User: A phenylalanine sits on a strand of my target, a dinitrogenase iron-molybdenum cofactor biosynthesis domain-containing protein from Thermotogota, right where a minibinder is modelled to dock.

The target is MKVLVTAEGDTAQASVCGRLARAPYFLIYDTQTEQWTSYANPYQQEHGMGSRFAQFAAQKGVQVVLGAAPGPNAKAALDTLGIKFALATGVTAQEALSQYLATHA

The starting binder is DPFLDGAFDWFLEVAREELGEPLTPRTRRAMQREFFRRMRRALRRHGGLIPGEELERIARRHARDPAFRRAVERLARQ

Folding the sequences together gives this model.
């Protein structure tokens, strides 16, 4: 499965970012390959990006997003696309991933 | 705090039926403060990660909790 973490930097050691759709980086971990892939957010400066964020996650095959709680538009889009979320704060992307997998793997 | 601001917006949306009428700015601020206090405690208990479905259950429980409503009213009068 693929897990997306919204992050302040482009490595798994970066802190989780509290600006879901406006985070500077999206980090995707694939549990099958055990690899992280980093994406710089091209829409960071735009408004109303919750639906685009959810579509990006779906296009990448993401099943769960770790980060801030989504606003209403992002939540509605994630629900429609069957993508779950978890609130993750005070941790790095690797720590959030490890905690999530420990309870859901 | 952007993590908790988003979580409060989530709380207001998820629990709107339980909250009822629109909040005055003063009551909204008081509710946000009490919500943040409770969420920080919940995050410490969960180790920094709360699944979305559990966050929804927590939000609805707080919206229905008379103690939460009384704490909000007390803070709003300060």
């Amino acid at each position: 499965m693929k897990v997306l973490v919204t992050a302040e930097g482009d490595t798994a050691q970066a802190s989780v970012c509290g600006r879901l759709a406006r985070a500077p980086y999206f980090l995707i971990y694939d549990t099958q390959t055990e690899q992280w892939t980093s994406y710089a957010n091209p829409y960071q400066q735009e408004h109303g990006m919750g639906s685009r964020f959810a579509q990006f996650a779906a296009q990448k095959g993401v099943q769960v997003v770790l980060g801030a709680a989504p606003g209403p538009n992002a939540k509605a889009a994630l629900d429609t696309l069957g993508i779950k979320f978890a609130l993750a704060t005070g941790v790095t992307a690797q720590e959030a991933l490890s905690q999530y997998l420990a309870t859901h793997a | 705090d952007p993590f908790l601001d988003g979580a409060f917006d989530w709380f207001l949306e998820v629990a709107r039926e339980e909250l009822g009428e629109p909040l005055t700015p003063r009551t909204r601020r008081a509710m946000q403060r009490e919500f943040f206090r409770r969420m920080r405690r919940a995050l410490r208990r969960h180790g920094g990660l709360i699944p979305g479905e559990e966050l929804e259950r927590i939000a609805r429980r707080h919206a229905r909790d008379p103690a939460f409503r009384r704490a909000v009213e007390r803070l709003a009068r300060q």

How do they fit together?

Advisor: The structures and binding changes here are all computed, with nothing measured in a lab. That phenylalanine is the target's F85. Binder residues G48, I50 and G52 make backbone hydrogen bonds along its strand, to T89, L87 and F85. The binder's first helix sets F3 among target residues V16, C17, G18, A68 and L87, and W10 against K75 and F85. Each variant is compared with the baseline, the best design so far.

User: Would G6M be expected to raise or lower binding?

Advisor: Lower it, most likely. In the first helix, G6 only grazes target A69. Methionine reaches toward G18, A68 and G71 as well but settles against none, while binder P2 leaves target G18 and binder E53 loses its salt bridge to K84. There may be little room for a long side chain here. The baseline stands.

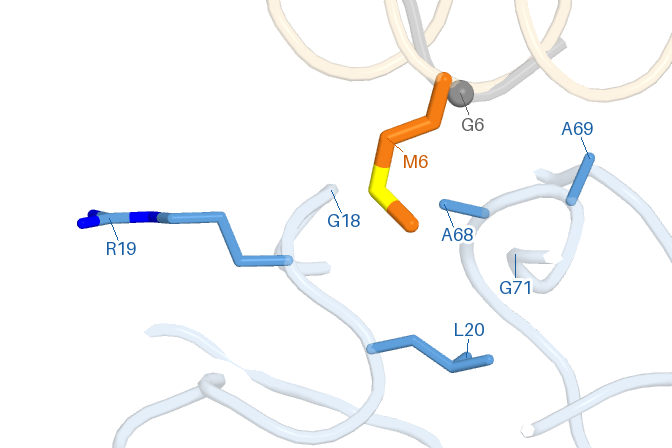
G6M, with the old residue gray, the new one orange and target residues including G18, A68, A69 and G71 blue. Here and below, any dashes link polar atoms that lie close in one sampled model; a bond that most other predictions lack is treated as absent in the text.

User: Assess whether D9M with I50M damages predicted binding.

Advisor: It doesn't; predicted binding improves, and this becomes the baseline. D9 has no lasting target contact, whereas M9 lies against target P72, a nonpolar ring suited to methionine. Position 50, on the binder's strand, keeps its backbone bond to L87. Binder W10 gains contacts with P70 and P72, though the G48 bond to target T89 disappears. Neither substitution can be credited alone.

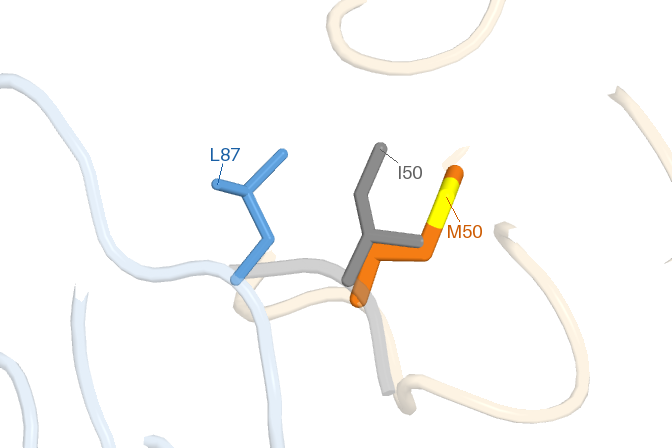
I50M beside target L87.

User: Is the W10F variant a predicted improvement?

Advisor: Yes, an improvement, and it is carried forward. Phenylalanine keeps tryptophan's contacts with target A69, P70, K75 and F85, giving up P72 and a hydrogen bond to the P70 backbone. Binder M9 also leaves P72, but G48 and L43 regain target T89, and L55 meets F85. The smaller ring may let the rest of the binder sit better.

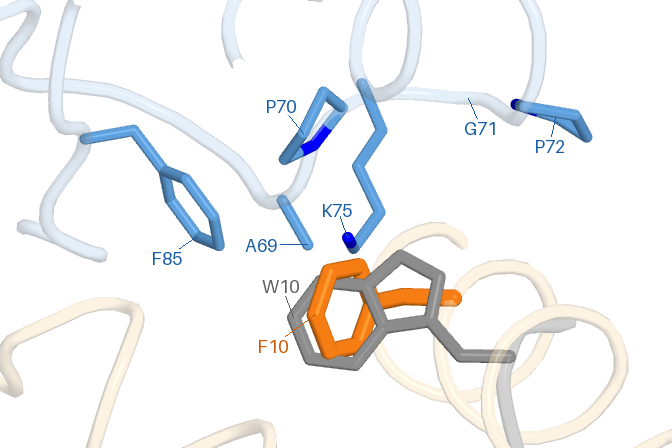
W10F among target A69, P70, P72, K75 and F85.

User: Is modelled binding lower or higher after L49F with M50I?

Advisor: Higher, so both enter the baseline. On the binder's strand, F49 touches the same target residues as leucine, A86, A88, Q99 and Y100, perhaps covering them more fully with its broad ring. The restored I50 keeps the backbone bond to L87 and adds side-chain contact with it. Either substitution could contribute.

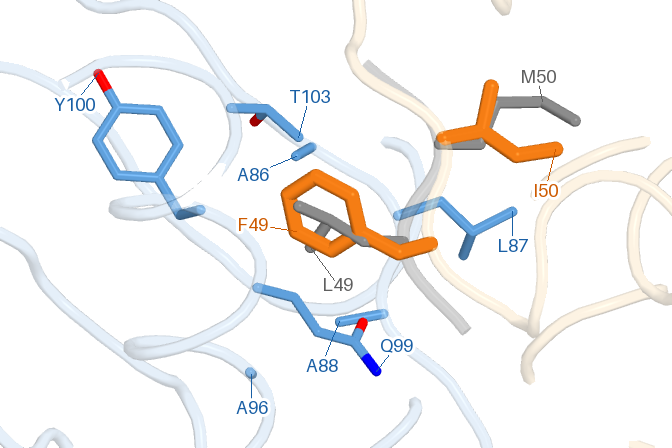
L49F and M50I with target A86, L87, A88, Q99 and Y100.

User: Would F10W now be expected to raise or lower binding?

Advisor: Lower it, most likely, so F10 stays. Tryptophan touches the same target residues and recovers its hydrogen bond to P70, but binder V14 loses target K75. Phenylalanine is favored in both backgrounds, suggesting that fit matters more here than that bond.

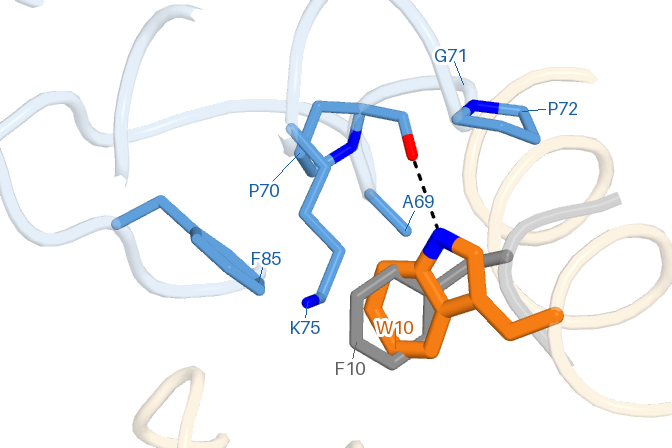
F10W beside target A69, P70, K75 and F85.

User: Assess whether P2E with R41P damages binding in the prediction.

Advisor: It does; predicted binding suffers badly, and the pair is dropped. P2 rests on target G18, while E2 merely brushes T89. Position 41 has no stable target contact either way, but proline could disrupt the binder's second helix. That would fit nearby L43 losing target L87, though the two effects aren't separated.

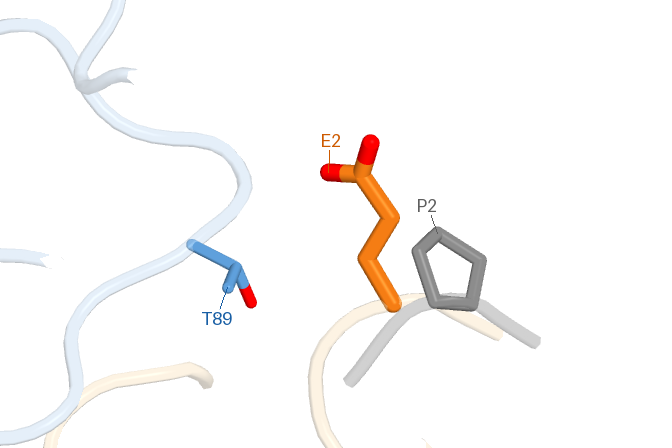
P2E near target T89, with the old binder laid onto the new pose.

User: Is P22R an improvement, going by the prediction?

Advisor: No, it's a step backward and is set aside. Neither residue in this binder loop holds on to the target, so direct contacts don't explain it. Binder F3 shifts off target L87, and F10 off A69 and P70. Proline's rigidity may help position the first helix.

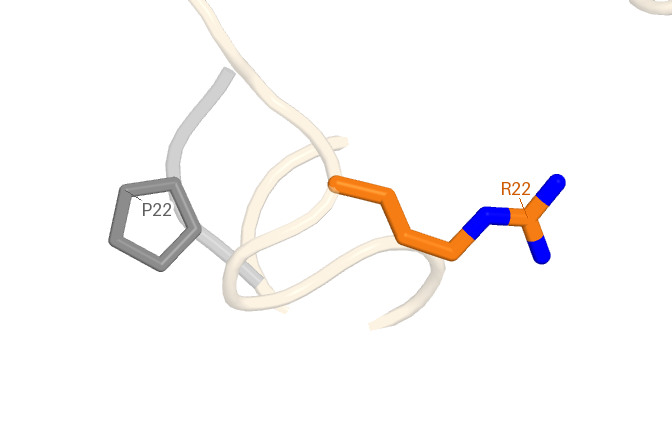
P22R, with the old binder laid onto the new pose and no target residue near enough to draw.

User: Is predicted binding lower or higher after F10D?

Advisor: Much lower, and F10 remains. The ring covers target A69, P70, K75 and F85, whereas with aspartate no reliable bound arrangement emerges. A short, charged side chain presumably cannot cover this largely nonpolar patch, even with a lysine nearby.

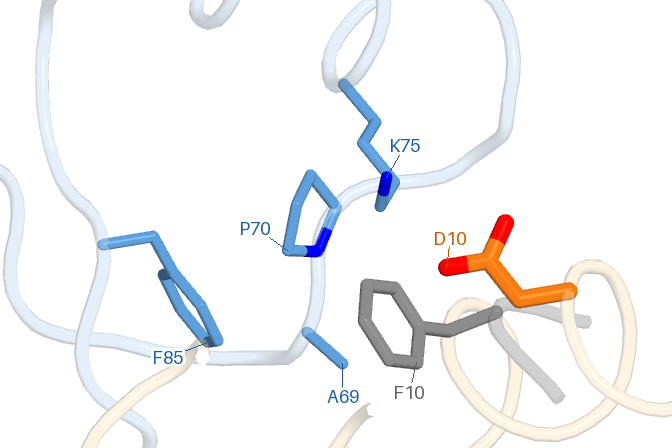
F10D with target A69, P70, K75 and F85.

User: Would L43S with I50L be expected to raise or lower binding?

Advisor: Lower it sharply, most likely, so neither is kept. From the second helix, L43 presses on target L87 and T89; serine only skims T89. L50 retains the backbone bond but loses isoleucine's side-chain contact with L87. Both strip nonpolar cover from that target leucine, a plausible shared cause.

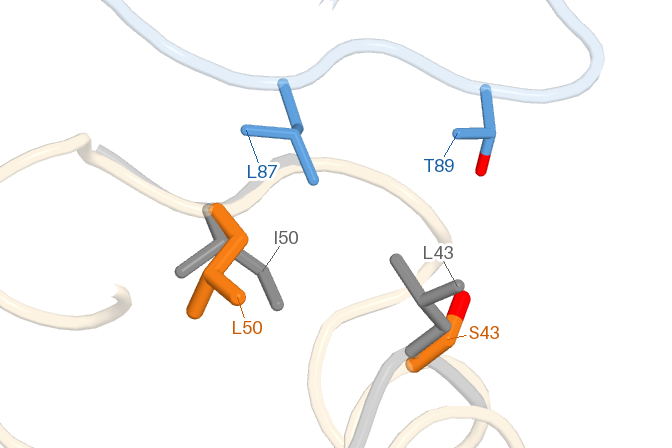
I50L and L43S with target L87 and T89.

User: Assess whether F3H with G48R damages modelled binding.

Advisor: It does; modelled binding suffers heavily, and the baseline holds. Histidine forms hydrogen bonds to the target backbone at G18 and A88 but loses phenylalanine's contacts with V16, A68 and L87. In the binder loop, R48 keeps the bond to T89 and adds contacts with G90 and V91. The gains apparently fail to offset lost nonpolar contact, though either substitution may be responsible.

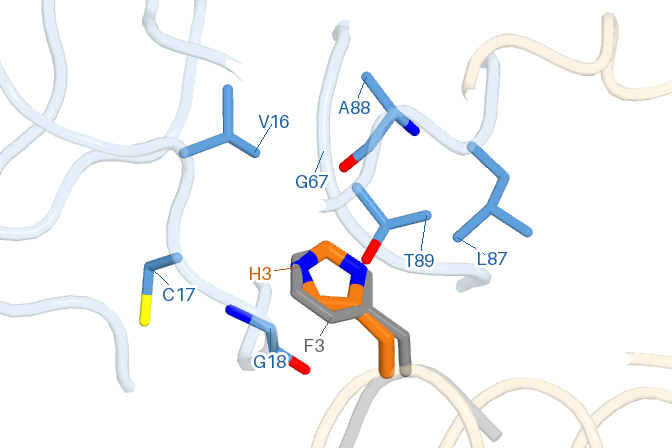
F3H among target V16, C17, G18, L87, A88 and T89.

User: Is P2E with E21R a predicted improvement?

Advisor: No, it's on par, leaving the baseline unchanged. E2 keeps proline's contact with target G18 and forms a salt bridge with R19, but also approaches the like-charged E8, so the effects may cancel. Binder loop position 21 has no persistent target contact either way. This points toward R41P as the cause of the earlier loss, without proving it.

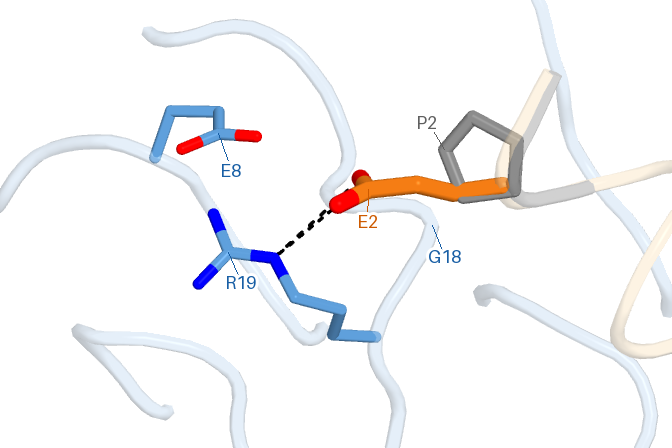
P2E near target E8, G18 and R19.

User: Is computed binding lower or higher after F10Y?

Advisor: Neither; essentially the same, and F10 stays. Tyrosine covers the same target residues, A69, P70, K75 and F85, although binder E13 loses P72. The six-membered ring seems to be what counts, with the hydroxyl tolerated.

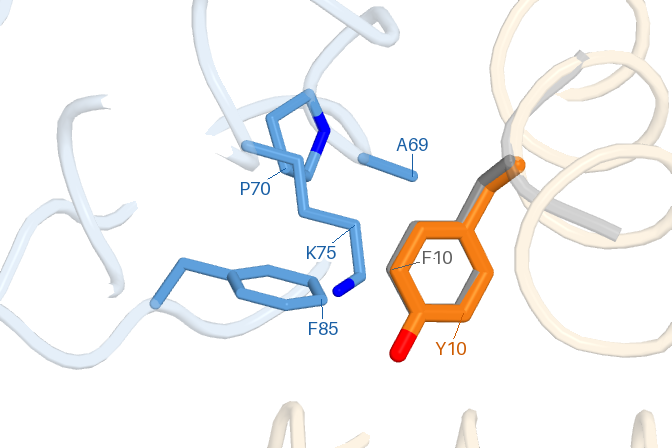
F10Y against target A69, P70, K75 and F85.

User: Would F3H with R16Q be expected to raise or lower binding?

Advisor: Lower it greatly, most likely, and both are discarded. H3 hydrogen-bonds to target T89 but loses V16, C17 and A68. Binder position 16, in the first helix, makes no sustained target contact before or after. Two large losses now share F3H, suggesting that this pocket disfavors a polar ring, though histidine isn't tested alone.

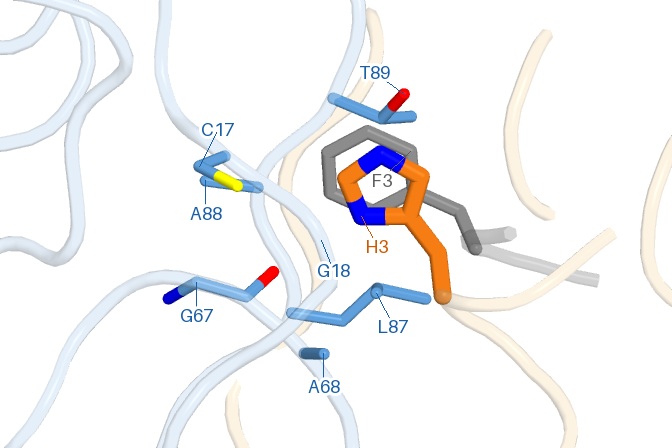
F3H with target C17, G18, A68, L87 and T89.

User: Assess whether F10W with F49L damages predicted binding.

Advisor: It does; predicted binding suffers severely, so both phenylalanines stay. W10 touches target K75 and bonds to the P70 backbone but no longer rests on A69 or F85, while L49 loses A88. F10W alone costs less, which suggests the ring at 49 makes its own contribution.

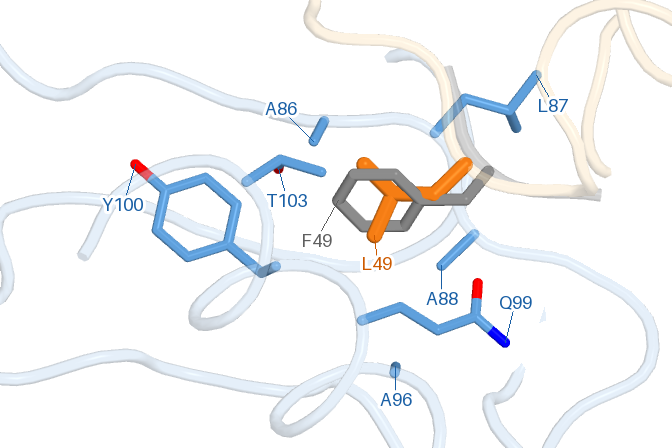
F49L beside target A86, A88, Q99 and Y100.

User: Is F3Y with E56D an improvement in the prediction?

Advisor: No, it's a large step backward and is not adopted. Y3 keeps phenylalanine's contacts and adds a hydrogen bond to the target's V16 backbone. In the third helix, D56 forms a salt bridge with target K75, which E56 hardly reaches. Yet binder F10 loses A69, P70 and F85. Either substitution might pull that ring out of place.

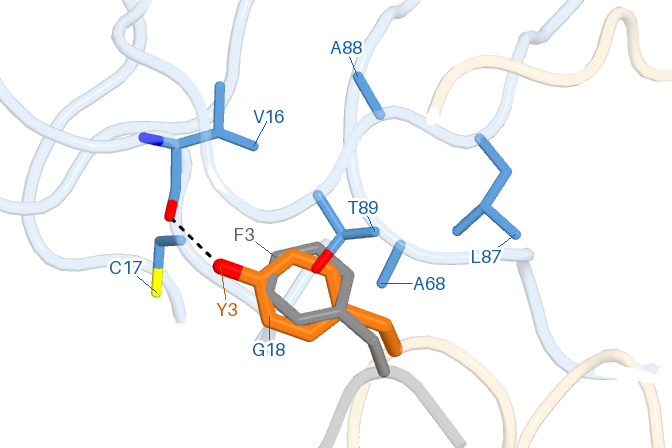
F3Y among target V16, C17, G18, A68, L87 and T89.

User: Is modelled binding lower or higher after I50F?

Advisor: Far lower, so I50 stays. Both residues bond to the backbone of target L87 and touch its side chain, so the contacts don't explain the drop. The ring may simply be too bulky for this spot.

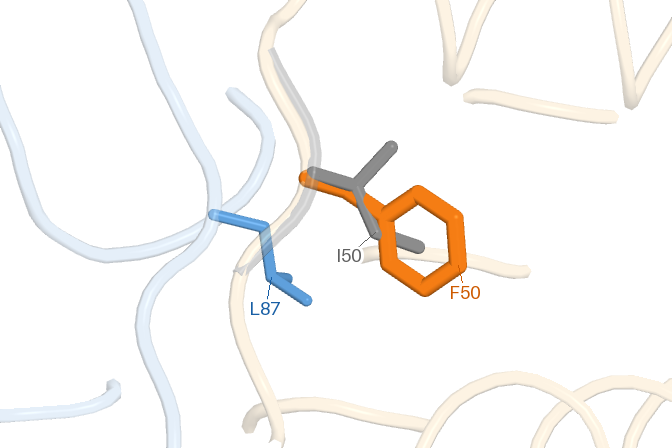
I50F beside target L87.

User: Would F3L with E53D be expected to raise or lower binding?

Advisor: Lower it, most likely, and the baseline stands. L3 keeps only target T89, losing V16, C17, G18, A68 and L87. In the third helix, the shorter D53 loses glutamate's salt bridge to target K84. Both may lack the necessary reach, and their shares are unresolved.

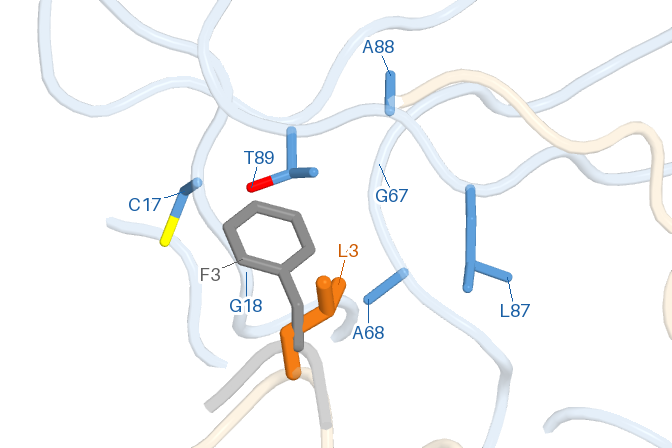
F3L with target C17, G18, A68, L87 and T89.

User: Which design comes out best, and what does this target want?

Advisor: The best carries D9M, W10F and L49F, with I50 restored. It is predicted to bind far better than the start, with a confidently modelled interface.

Its sequence is DPFLDGAFMFFLEVAREELGEPLTPRTRRAMQREFFRRMRRALRRHGGFIPGEELERIARRHARDPAFRRAVERLARQ

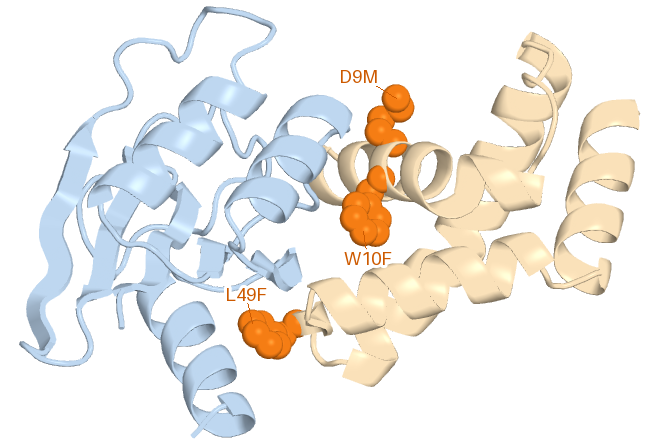
The whole final complex, with the target pale blue, the binder pale orange and side chains that differ from the start as orange spheres.

The predictions favor three aromatic anchors on the binder. Position 10 needs phenylalanine or tyrosine against target A69, P70, K75 and F85; tryptophan does worse and aspartate far worse. Position 49 prefers phenylalanine to leucine over target A86, A88, Q99 and Y100. Position 3 appears to want phenylalanine between the target's V16–G18 loop, A68 and L87, although every replacement comes with a second substitution.

Between these anchors, the favored design has backbone bonds from G48, I50 and G52 to the target strand, with L43 and I50 covering target L87. The predictions argue against a long side chain at 6, a ring at 50, replacing P22 with arginine and, less certainly, proline in the second helix. Added hydrogen bonds and salt bridges don't appear to make up for lost nonpolar fit.